Engineer: The target is an ABM domain-containing protein from Eubacteriales. Its site spans helices, strands and an adjoining loop, and our binder is a nanobody.

Target sequence: MSDNINLLVTYTIKGNKRQEFLAAVNQIDLVRKTRKETGNKEYRYLLPIDNYAQIVLIESWTDEECLNRHRETEHFKELVKIKEKYVINTSTENFKII

Starting nanobody: QVQLQESGGGLVQAGGSLRLSCAASERSSRLYAMGWFRQAPGREREFLAQINVKDGKTYYAESVKDRTTISRDNAKNTVYLEMNNLNADDTGIYFCAAIYLLPGNPRFGTEYWGQGTQVTVSS

Co-folded model of the target and the binder:
């Protein structure tokens, strides 16, 4: 049995556009749709209050197959378009929870 | 559970003003900020204004800053949006949002959204 896949994703956002990024994500109902996917264990945006140029996403998936299926969803493709508009850099780190 | 309730929408004449209010249902020391967004038909939702609870600092979108004021009633967890000199482009659904600090880690917040209130500007 493999461990969950745990990702810490840090987006660096253009200028003063963090609020616009969040509005776009809310408009497409991304978080609710993602949390309903088979194998999603966590999907949460965290807003650094001392750095308005960043958004942190915490996500957890049962296995790589579930994560790959997530990346084929329509709401993921919509997220990609939102990221192209607002995000200048994405950093992703894998974690294990022990 | 945090609920946000907008009010004050409706029909407004061009050149007039709107005053919206938004009440947060949960009184909490973790309430960090409240703000307003809007969405015109066929357009993307846009940021308008935000006020931070602790220090009262305000932020405005450049497109509306010259005619928009956000303010807060400290006693009621209520934020107000006032916008003057309205025109047809201001027609849309106006949403309230709030940021609450994460329990146990106050360096981060999470965002909650209201259901929105319709504003229609007529000539």
């Amino acid at each position: 049995m493999s461990d969950n896949i745990n990702l810490l994703v840090t987006y660096t956002i253009k200028g003063n556009k963090r609020q616009e990024f969040l509005a776009a994500v809310n408009q497409i109902d991304l978080v609710r749709k993602t949390r309903k996917e088979t194998g999603n264990k966590e999907y949460r945006y965290l807003l650094p209050i001392d750095n308005y140029a960043q958004i942190v996403l915490i996500e957890s998936w049962t296995d790589e197959e579930c994560l790959n299926r997530h990346r084929e969803t329509e709401h993921f493709k919509e997220l990609v378009k939102i990221k192209e508009k607002y995000v200048i850099n994405t950093s992703t780190e894998n974690f294990k929870i022990i | 559970q945090v609920q946000l309730q907008e009010s004050g929408g409706g029909l407004v004449q061009a050149g007039g003003s709107l005053r919206l209010s938004c009440a947060a249902s949960e009184r909490s020391s973790r309430l960090y900020a409240m703000g307003w967004f809007r969405q015109a038909p066929g357009r993307e939702r846009e940021f308008l204004a935000q006020i931070n609870v602790k220090d009262g600092k305000t932020y405005y979108a450049e497109s509306v800053k010259d005619r928009t004021t956000i303010s807060r009633d400290n006693a009621k967890n209520t934020v107000y949006l006032e916008m003057n000199n309205l025109n047809a482009d201001d027609t849309g659904i106006y949403f309230c949002a709030a940021i609450y600090l994460l329990p146990g880690n106050p360096r981060f917040g999470t965002e909650y959204w209201g259901q929105g209130t319709q504003v229609t500007v007529s000539s």

Analyst: Numbering runs sequentially along each chain, without an antibody scheme. Every structure and outcome here comes from comparing computed predictions, and none is measured.

Engineer: In the binder's CDR3 loop, Leu102 rests on target Leu46, and Glu111 on target Leu22. True or false: Leu102→Asp/Glu111→Met would cost some binding.

Analyst: True, predicted binding falls sharply. The variant has no reliable placement on the target, so its contacts cannot explain the loss, and neither substitution can be blamed alone.

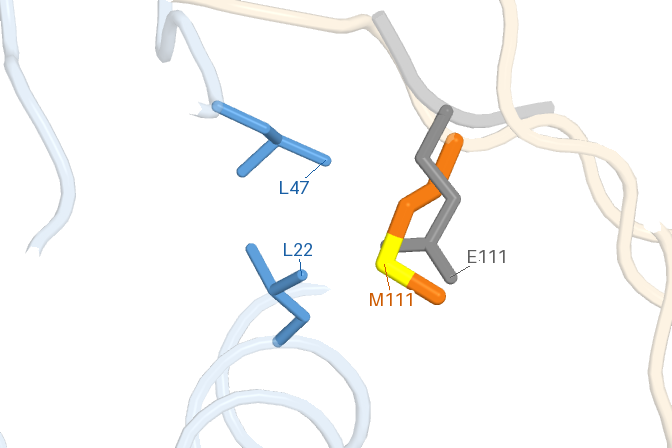
Binder Glu111→Met is overlaid on the incumbent's pose, with the old side chain gray, the new one orange, and target Leu22 and Leu47 blue. These views use one predicted model apiece and draw its polar contacts as dashes; the text follows the consensus of the predictions, so the two can differ.

Engineer: Binder Arg107 makes a backbone-to-backbone hydrogen bond with target Ile49, while Glu111 meets target Leu22. Would Arg107→Thr/Glu111→Ile strengthen the grip?

Analyst: No, the modelled grip is far weaker, and the pose is uncertain. Both new side chains branch close to the backbone, which may disturb the shape of CDR3.

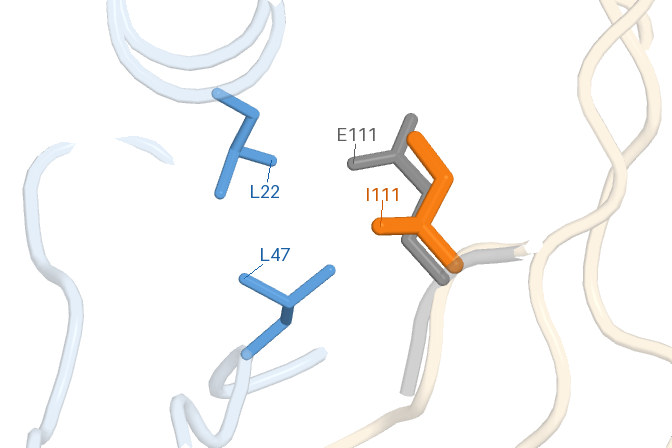
Binder Glu111→Ile is overlaid near target Leu22 and Leu47.

Engineer: Binder Tyr32, in CDR1, touches target Ile49 and hydrogen-bonds to target Tyr52. Ile99, in CDR3, lies against target Leu47. Would Tyr32→Glu/Ile99→Pro tighten or loosen the grip?

Analyst: Loosen it greatly, the prediction says, with no dependable pose. Glutamate puts charge near a hydrophobic residue and proline restricts the backbone; either could be responsible.

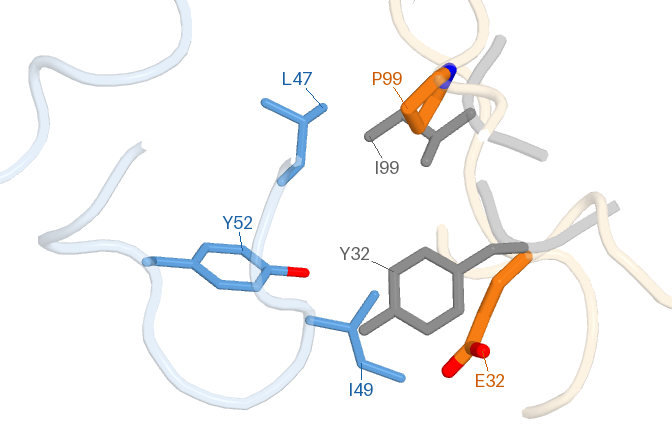
Binder Tyr32→Glu/Ile99→Pro is overlaid near target Leu47, Ile49 and Tyr52.

Engineer: Categorise Tyr32→Val/Gly109→Trp: affinity-enhancing, affinity-reducing or affinity-neutral. It replaces that same tyrosine and a CDR3 glycine whose backbone bonds to that of target Leu47.

Analyst: Strongly affinity-reducing, as computed. No convincing complex forms. Valine cannot supply tyrosine's side-chain hydrogen bond, and tryptophan may be too bulky beside the target strand.

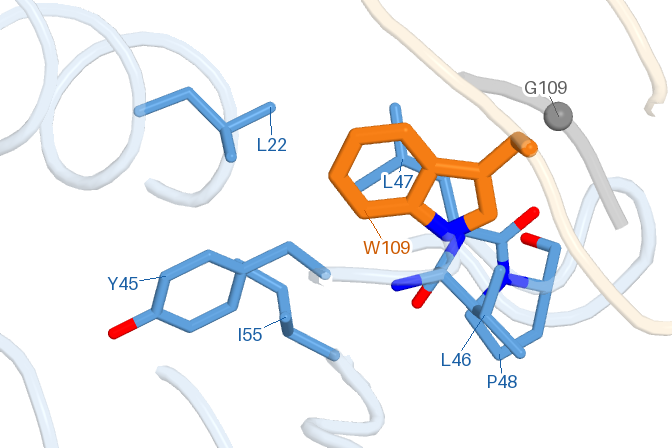
Binder Gly109→Trp is overlaid near target Leu22, Tyr45, Leu46 and Leu47.

Engineer: Could Gly109→Leu/Glu111→Met cost the binder some grip? The glycine offers only its backbone bond to target Leu47, and the glutamate leans on target Leu22.

Analyst: No, the predicted grip tightens, and this becomes the incumbent. Leu109 keeps the backbone bond and adds side-chain contact with target Leu47 and Ile49, while Met111 reaches target Gln19 as well as Leu22. Elsewhere, binder Tyr32 loses its bond to target Tyr52, and binder Arg45 and Phe47 stop packing against target Gln27 and Gln19, respectively. Better coverage of hydrophobic surface probably outweighs those losses, though the credit belongs to the pair.

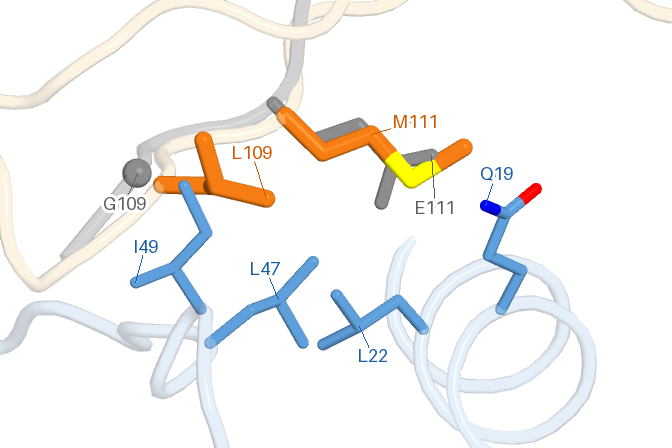
Binder Gly109→Leu/Glu111→Met appears with target Gln19, Leu22, Leu47 and Ile49.

Engineer: In CDR3, Pro106 grazes target Ile49, and Arg107 bonds to that residue's backbone. True or false: Pro106→Met/Arg107→Asn would cost some binding.

Analyst: True, a large loss is predicted, and the binder's position becomes unclear. Asparagine could in principle make the same backbone bond, so the trouble may be loop shape, perhaps through losing proline's rigidity.

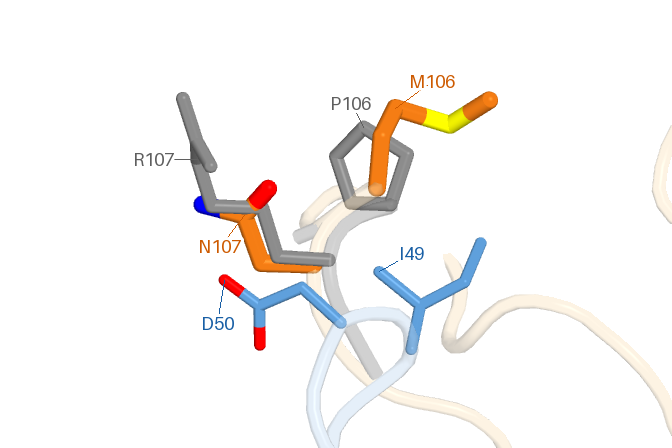
Binder Pro106→Met/Arg107→Asn appears with target Ile49 and Asp50.

Engineer: Lys54, in CDR2, has no lasting target contact, whereas binder Leu109 sits against target Leu47 and Ile49. Would Lys54→Arg/Leu109→Ala strengthen the grip?

Analyst: No, it is expected to weaken greatly, with no trustworthy pose. Alanine is probably too short to replace leucine's packing, although an effect of the arginine cannot be excluded.

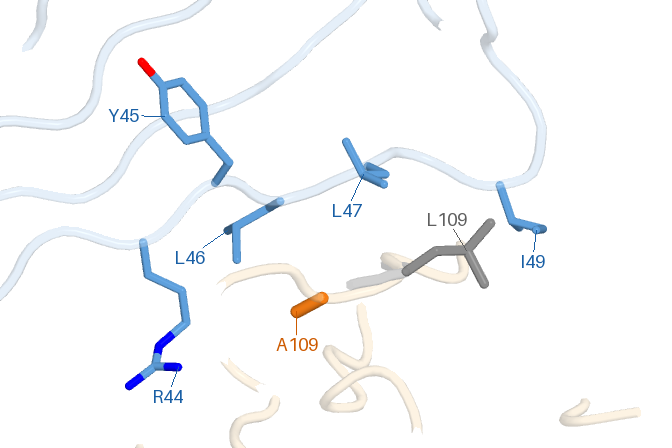
Binder Leu109→Ala appears with target Leu46, Leu47 and Ile49.

Engineer: In CDR3, Leu101 brushes target Ile49, and Phe108 covers target Leu46 and Pro48. Would Leu101→Ile/Phe108→Ile tighten or loosen the grip?

Analyst: Loosen it markedly in the model, leaving the docking unresolved. Both positions stay hydrophobic, which suggests that shape matters: isoleucine may not cover the surface that a flat ring does.

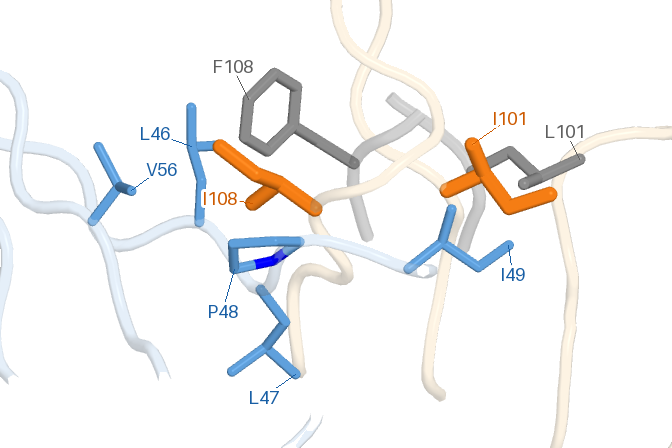
Binder Leu101→Ile/Phe108→Ile is overlaid near target Leu46, Pro48 and Ile49.

Engineer: How would you categorise Phe108→Leu/Leu109→Asn for affinity? Together, the old residues cover the target from Leu46 through Ile49.

Analyst: Heavily affinity-reducing, by prediction, and without a settled pose. Removing the ring while putting a polar amide against hydrophobic side chains plausibly undermines packing along the strand.

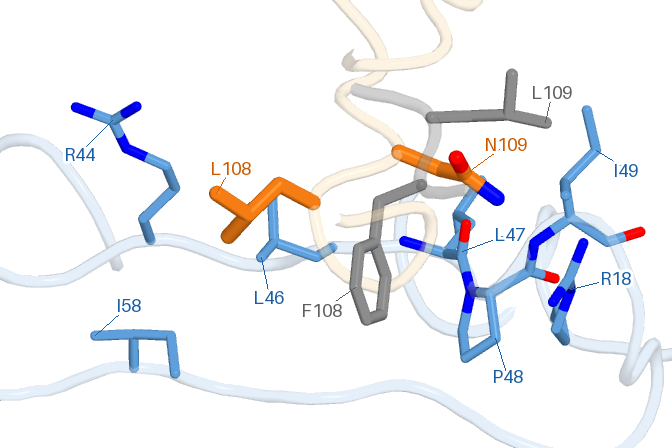
Binder Phe108→Leu/Leu109→Asn is overlaid near target Leu46, Leu47, Pro48 and Ile49.

Engineer: Ser29, in CDR1, makes no consistent target contact, and binder Leu102 started out against target Leu46. Could Ser29→Phe/Leu102→Asp cost some grip?

Analyst: No, the computed grip tightens, and both substitutions join the incumbent. Asp102 forms a salt bridge with target Arg44, while Phe29 finds no regular partner. The charge pairing is the likeliest explanation, but it is not isolated. Asp102 also appeared with Met111 in a variant that fared badly, so its value seems to depend on context, perhaps on Leu109 or Phe29.

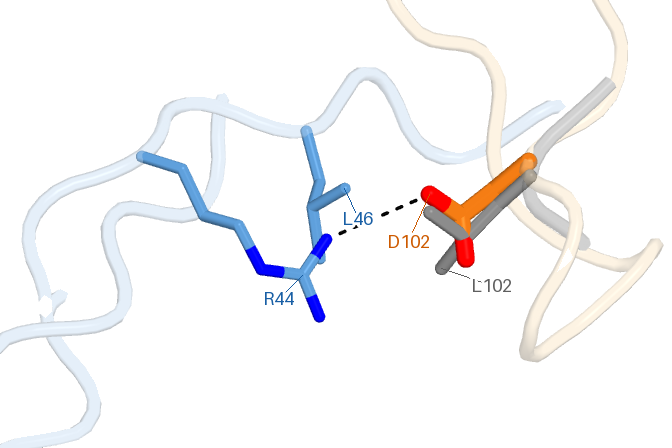
Binder Leu102→Asp appears with target Arg44 and Leu46.

Engineer: Binder Tyr32 still contacts target Ile49, while Ile99 now only skims target Gln19. True or false: Tyr32→Val/Ile99→Pro would cost some binding.

Analyst: True, modelled binding drops steeply, and no clear arrangement emerges. Valine may not reach as far as the ring, and proline could distort the base of CDR3 even where direct contact is slight.

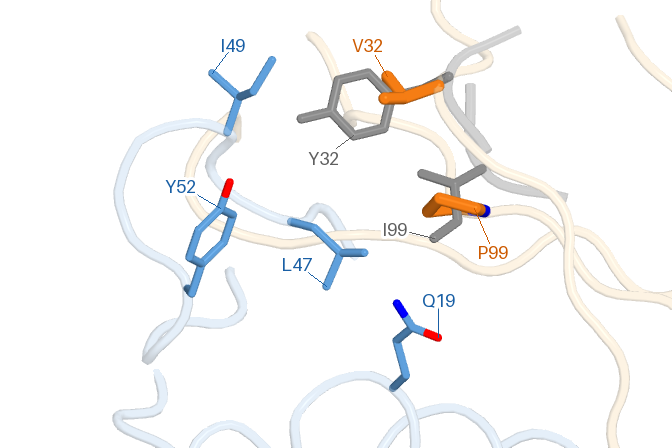
Binder Tyr32→Val/Ile99→Pro is overlaid near target Gln19, Ile49 and Tyr52.

Engineer: Would Pro106→Val/Arg107→Ile strengthen the grip? The proline lightly touches target Ile49, and the arginine pairs with its backbone.

Analyst: No, the predicted grip is much weaker and the placement doubtful. As with the earlier change to this pair, the original residues may be holding the backbone in position to bond.

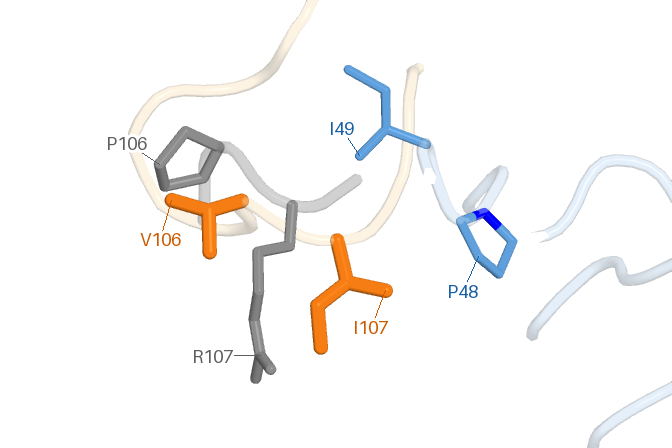
Binder Pro106→Val/Arg107→Ile is overlaid near target Pro48 and Ile49.

Engineer: Take that proline beside target Ile49 together with binder Leu109, which lies on target Leu47 and Ile49. Would Pro106→Gly/Leu109→Ile tighten or loosen the grip?

Analyst: Loosen it severely, as modelled, with no firm pose. Glycine may make the loop too flexible, or isoleucine's earlier branch may fit poorly where the backbones meet.

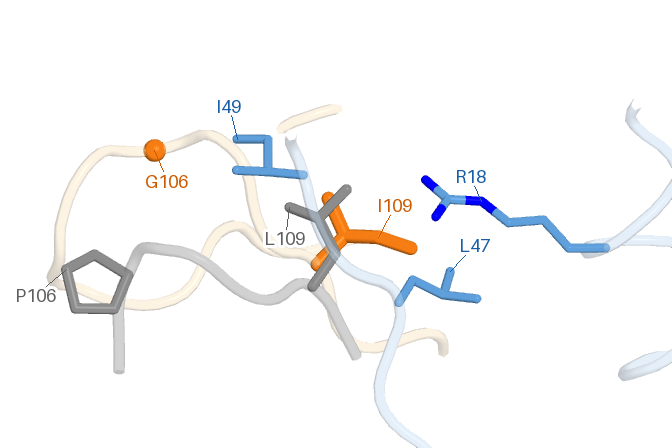
Binder Pro106→Gly/Leu109→Ile is overlaid near target Arg18, Leu47 and Ile49.

Engineer: Categorise Leu101→Ile/Leu109→Glu for affinity. The first leucine just reaches target Ile49; the second nestles against target Leu47 and Ile49.

Analyst: Affinity-reducing, by a wide predicted margin. The complex is too uncertain to read contacts from, but burying glutamate's charge on that hydrophobic patch would probably be costly. Ile101 may contribute too.

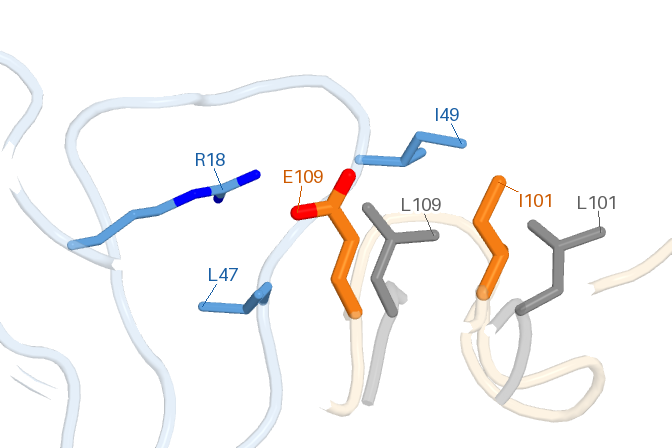
Binder Leu101→Ile/Leu109→Glu is overlaid near target Arg18, Leu47 and Ile49.

Engineer: Binder Phe108 now contacts target Leu46, Pro48 and Val56, with Leu109 on target Leu47 and Ile49. Could swapping them, Phe108→Leu/Leu109→Phe, cost some grip?

Analyst: Yes, the expected grip loosens greatly, and no credible pose remains. The composition is unchanged, which suggests that where the ring sits matters more than overall hydrophobicity.

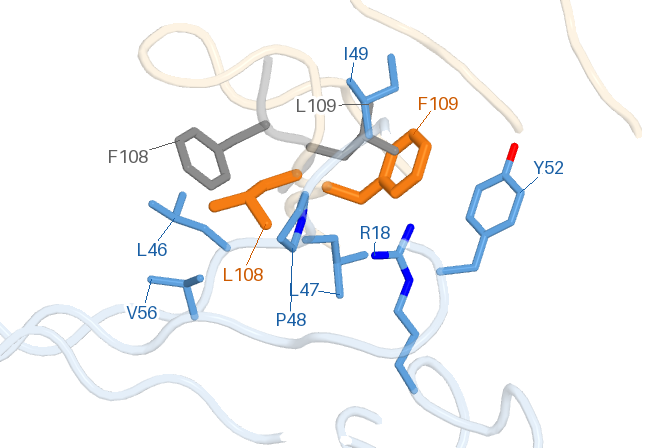
Binder Phe108→Leu/Leu109→Phe is overlaid near target Leu46, Leu47, Pro48, Ile49 and Val56.

Engineer: Binder Asp102 pairs with target Arg44, and Thr110, also in CDR3, grazes target Tyr45 and Leu46. True or false: Asp102→Leu/Thr110→Ile would cost some binding.

Analyst: True, much of the computed binding is lost, along with a definite pose. Leucine cannot form the salt bridge, which fits a role for that charge, although losing threonine's hydroxyl could also matter.

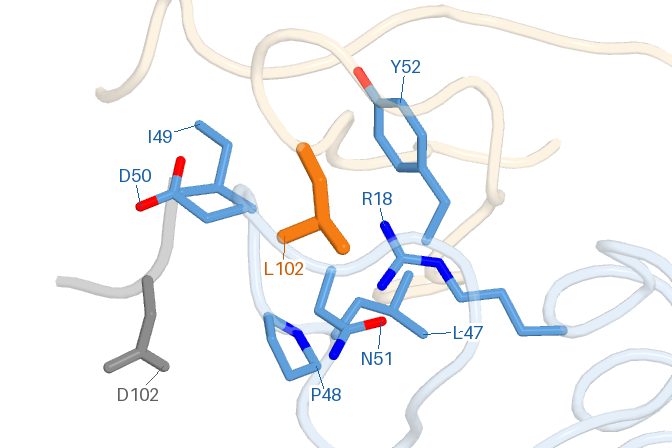
Binder Asp102→Leu is overlaid on the incumbent's pose, with target Leu47, Pro48, Ile49 and Asp50 drawn.

Engineer: On this incumbent, would Lys54→Arg/Leu109→Ala strengthen the grip? Lys54 still lacks a steady partner, and Leu109 still engages target Leu47 and Ile49.

Analyst: No, predicted binding is far weaker. The binder shifts, Ala109 merely brushes target Leu46, and the backbone bond to target Leu47 is gone. Binder Tyr32 also leaves target Ile49. Leucine's side chain may therefore help align the whole loop, though the arginine again accompanies the change.

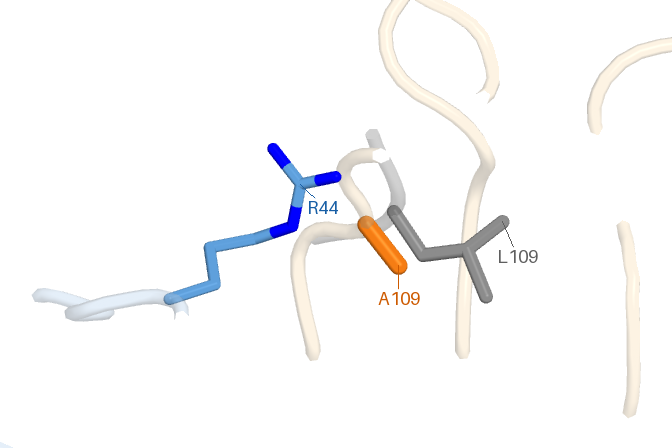
Binder Leu109→Ala appears with target Arg44, the old binder overlaid on the new pose.

Engineer: Which design comes out best overall?

Analyst: The one carrying Ser29→Phe/Leu102→Asp/Gly109→Leu/Glu111→Met. It is predicted to bind far better than the start, with a confidently modelled interface.

Its sequence: QVQLQESGGGLVQAGGSLRLSCAASERSFRLYAMGWFRQAPGREREFLAQINVKDGKTYYAESVKDRTTISRDNAKNTVYLEMNNLNADDTGIYFCAAIYLDPGNPRFLTMYWGQGTQVTVSS

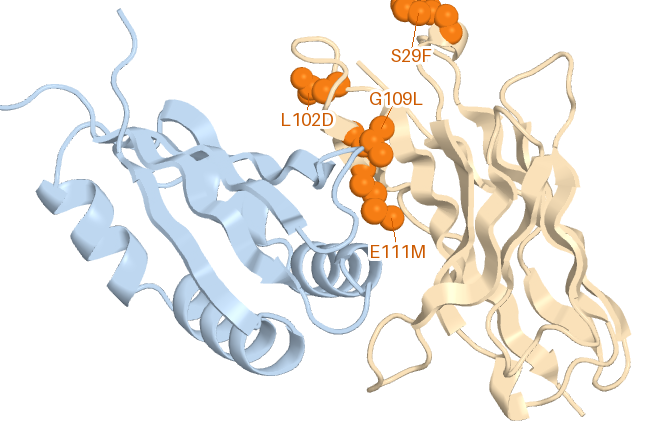
The final complex shows the target in pale blue and the binder in pale orange, with side chains that differ from the start as orange spheres.

Engineer: So what does this target want from a binder?

Analyst: The predictions favor a CDR3 that pairs backbones with the target, Arg107 with target Ile49 and Leu109 with target Leu47. Around those bonds they favor an aromatic ring at 108 over target Leu46, Pro48 and Val56, leucine at 109, methionine at 111 against target Gln19 and Leu22, and an acid at 102 facing target Arg44. Binder Tyr32 adds a ring against target Ile49.

The target's helices meet binder residues that no variant changes. Phe37 and Trp113 flank target Ala23, Gln39 touches target Gln27, Arg45 hydrogen-bonds to target Asn26 and Gln27, Gln50 bonds to target Gln19, and Glu44 pairs with target Lys85.

The predictions disfavor variants that remove the binder's rings at 32 or 108, replace Pro106 or Arg107, put proline at 99, or give 109 a smaller, polar, aromatic or differently branched side chain. Because the substitutions all come in pairs, each preference for a single position remains an inference.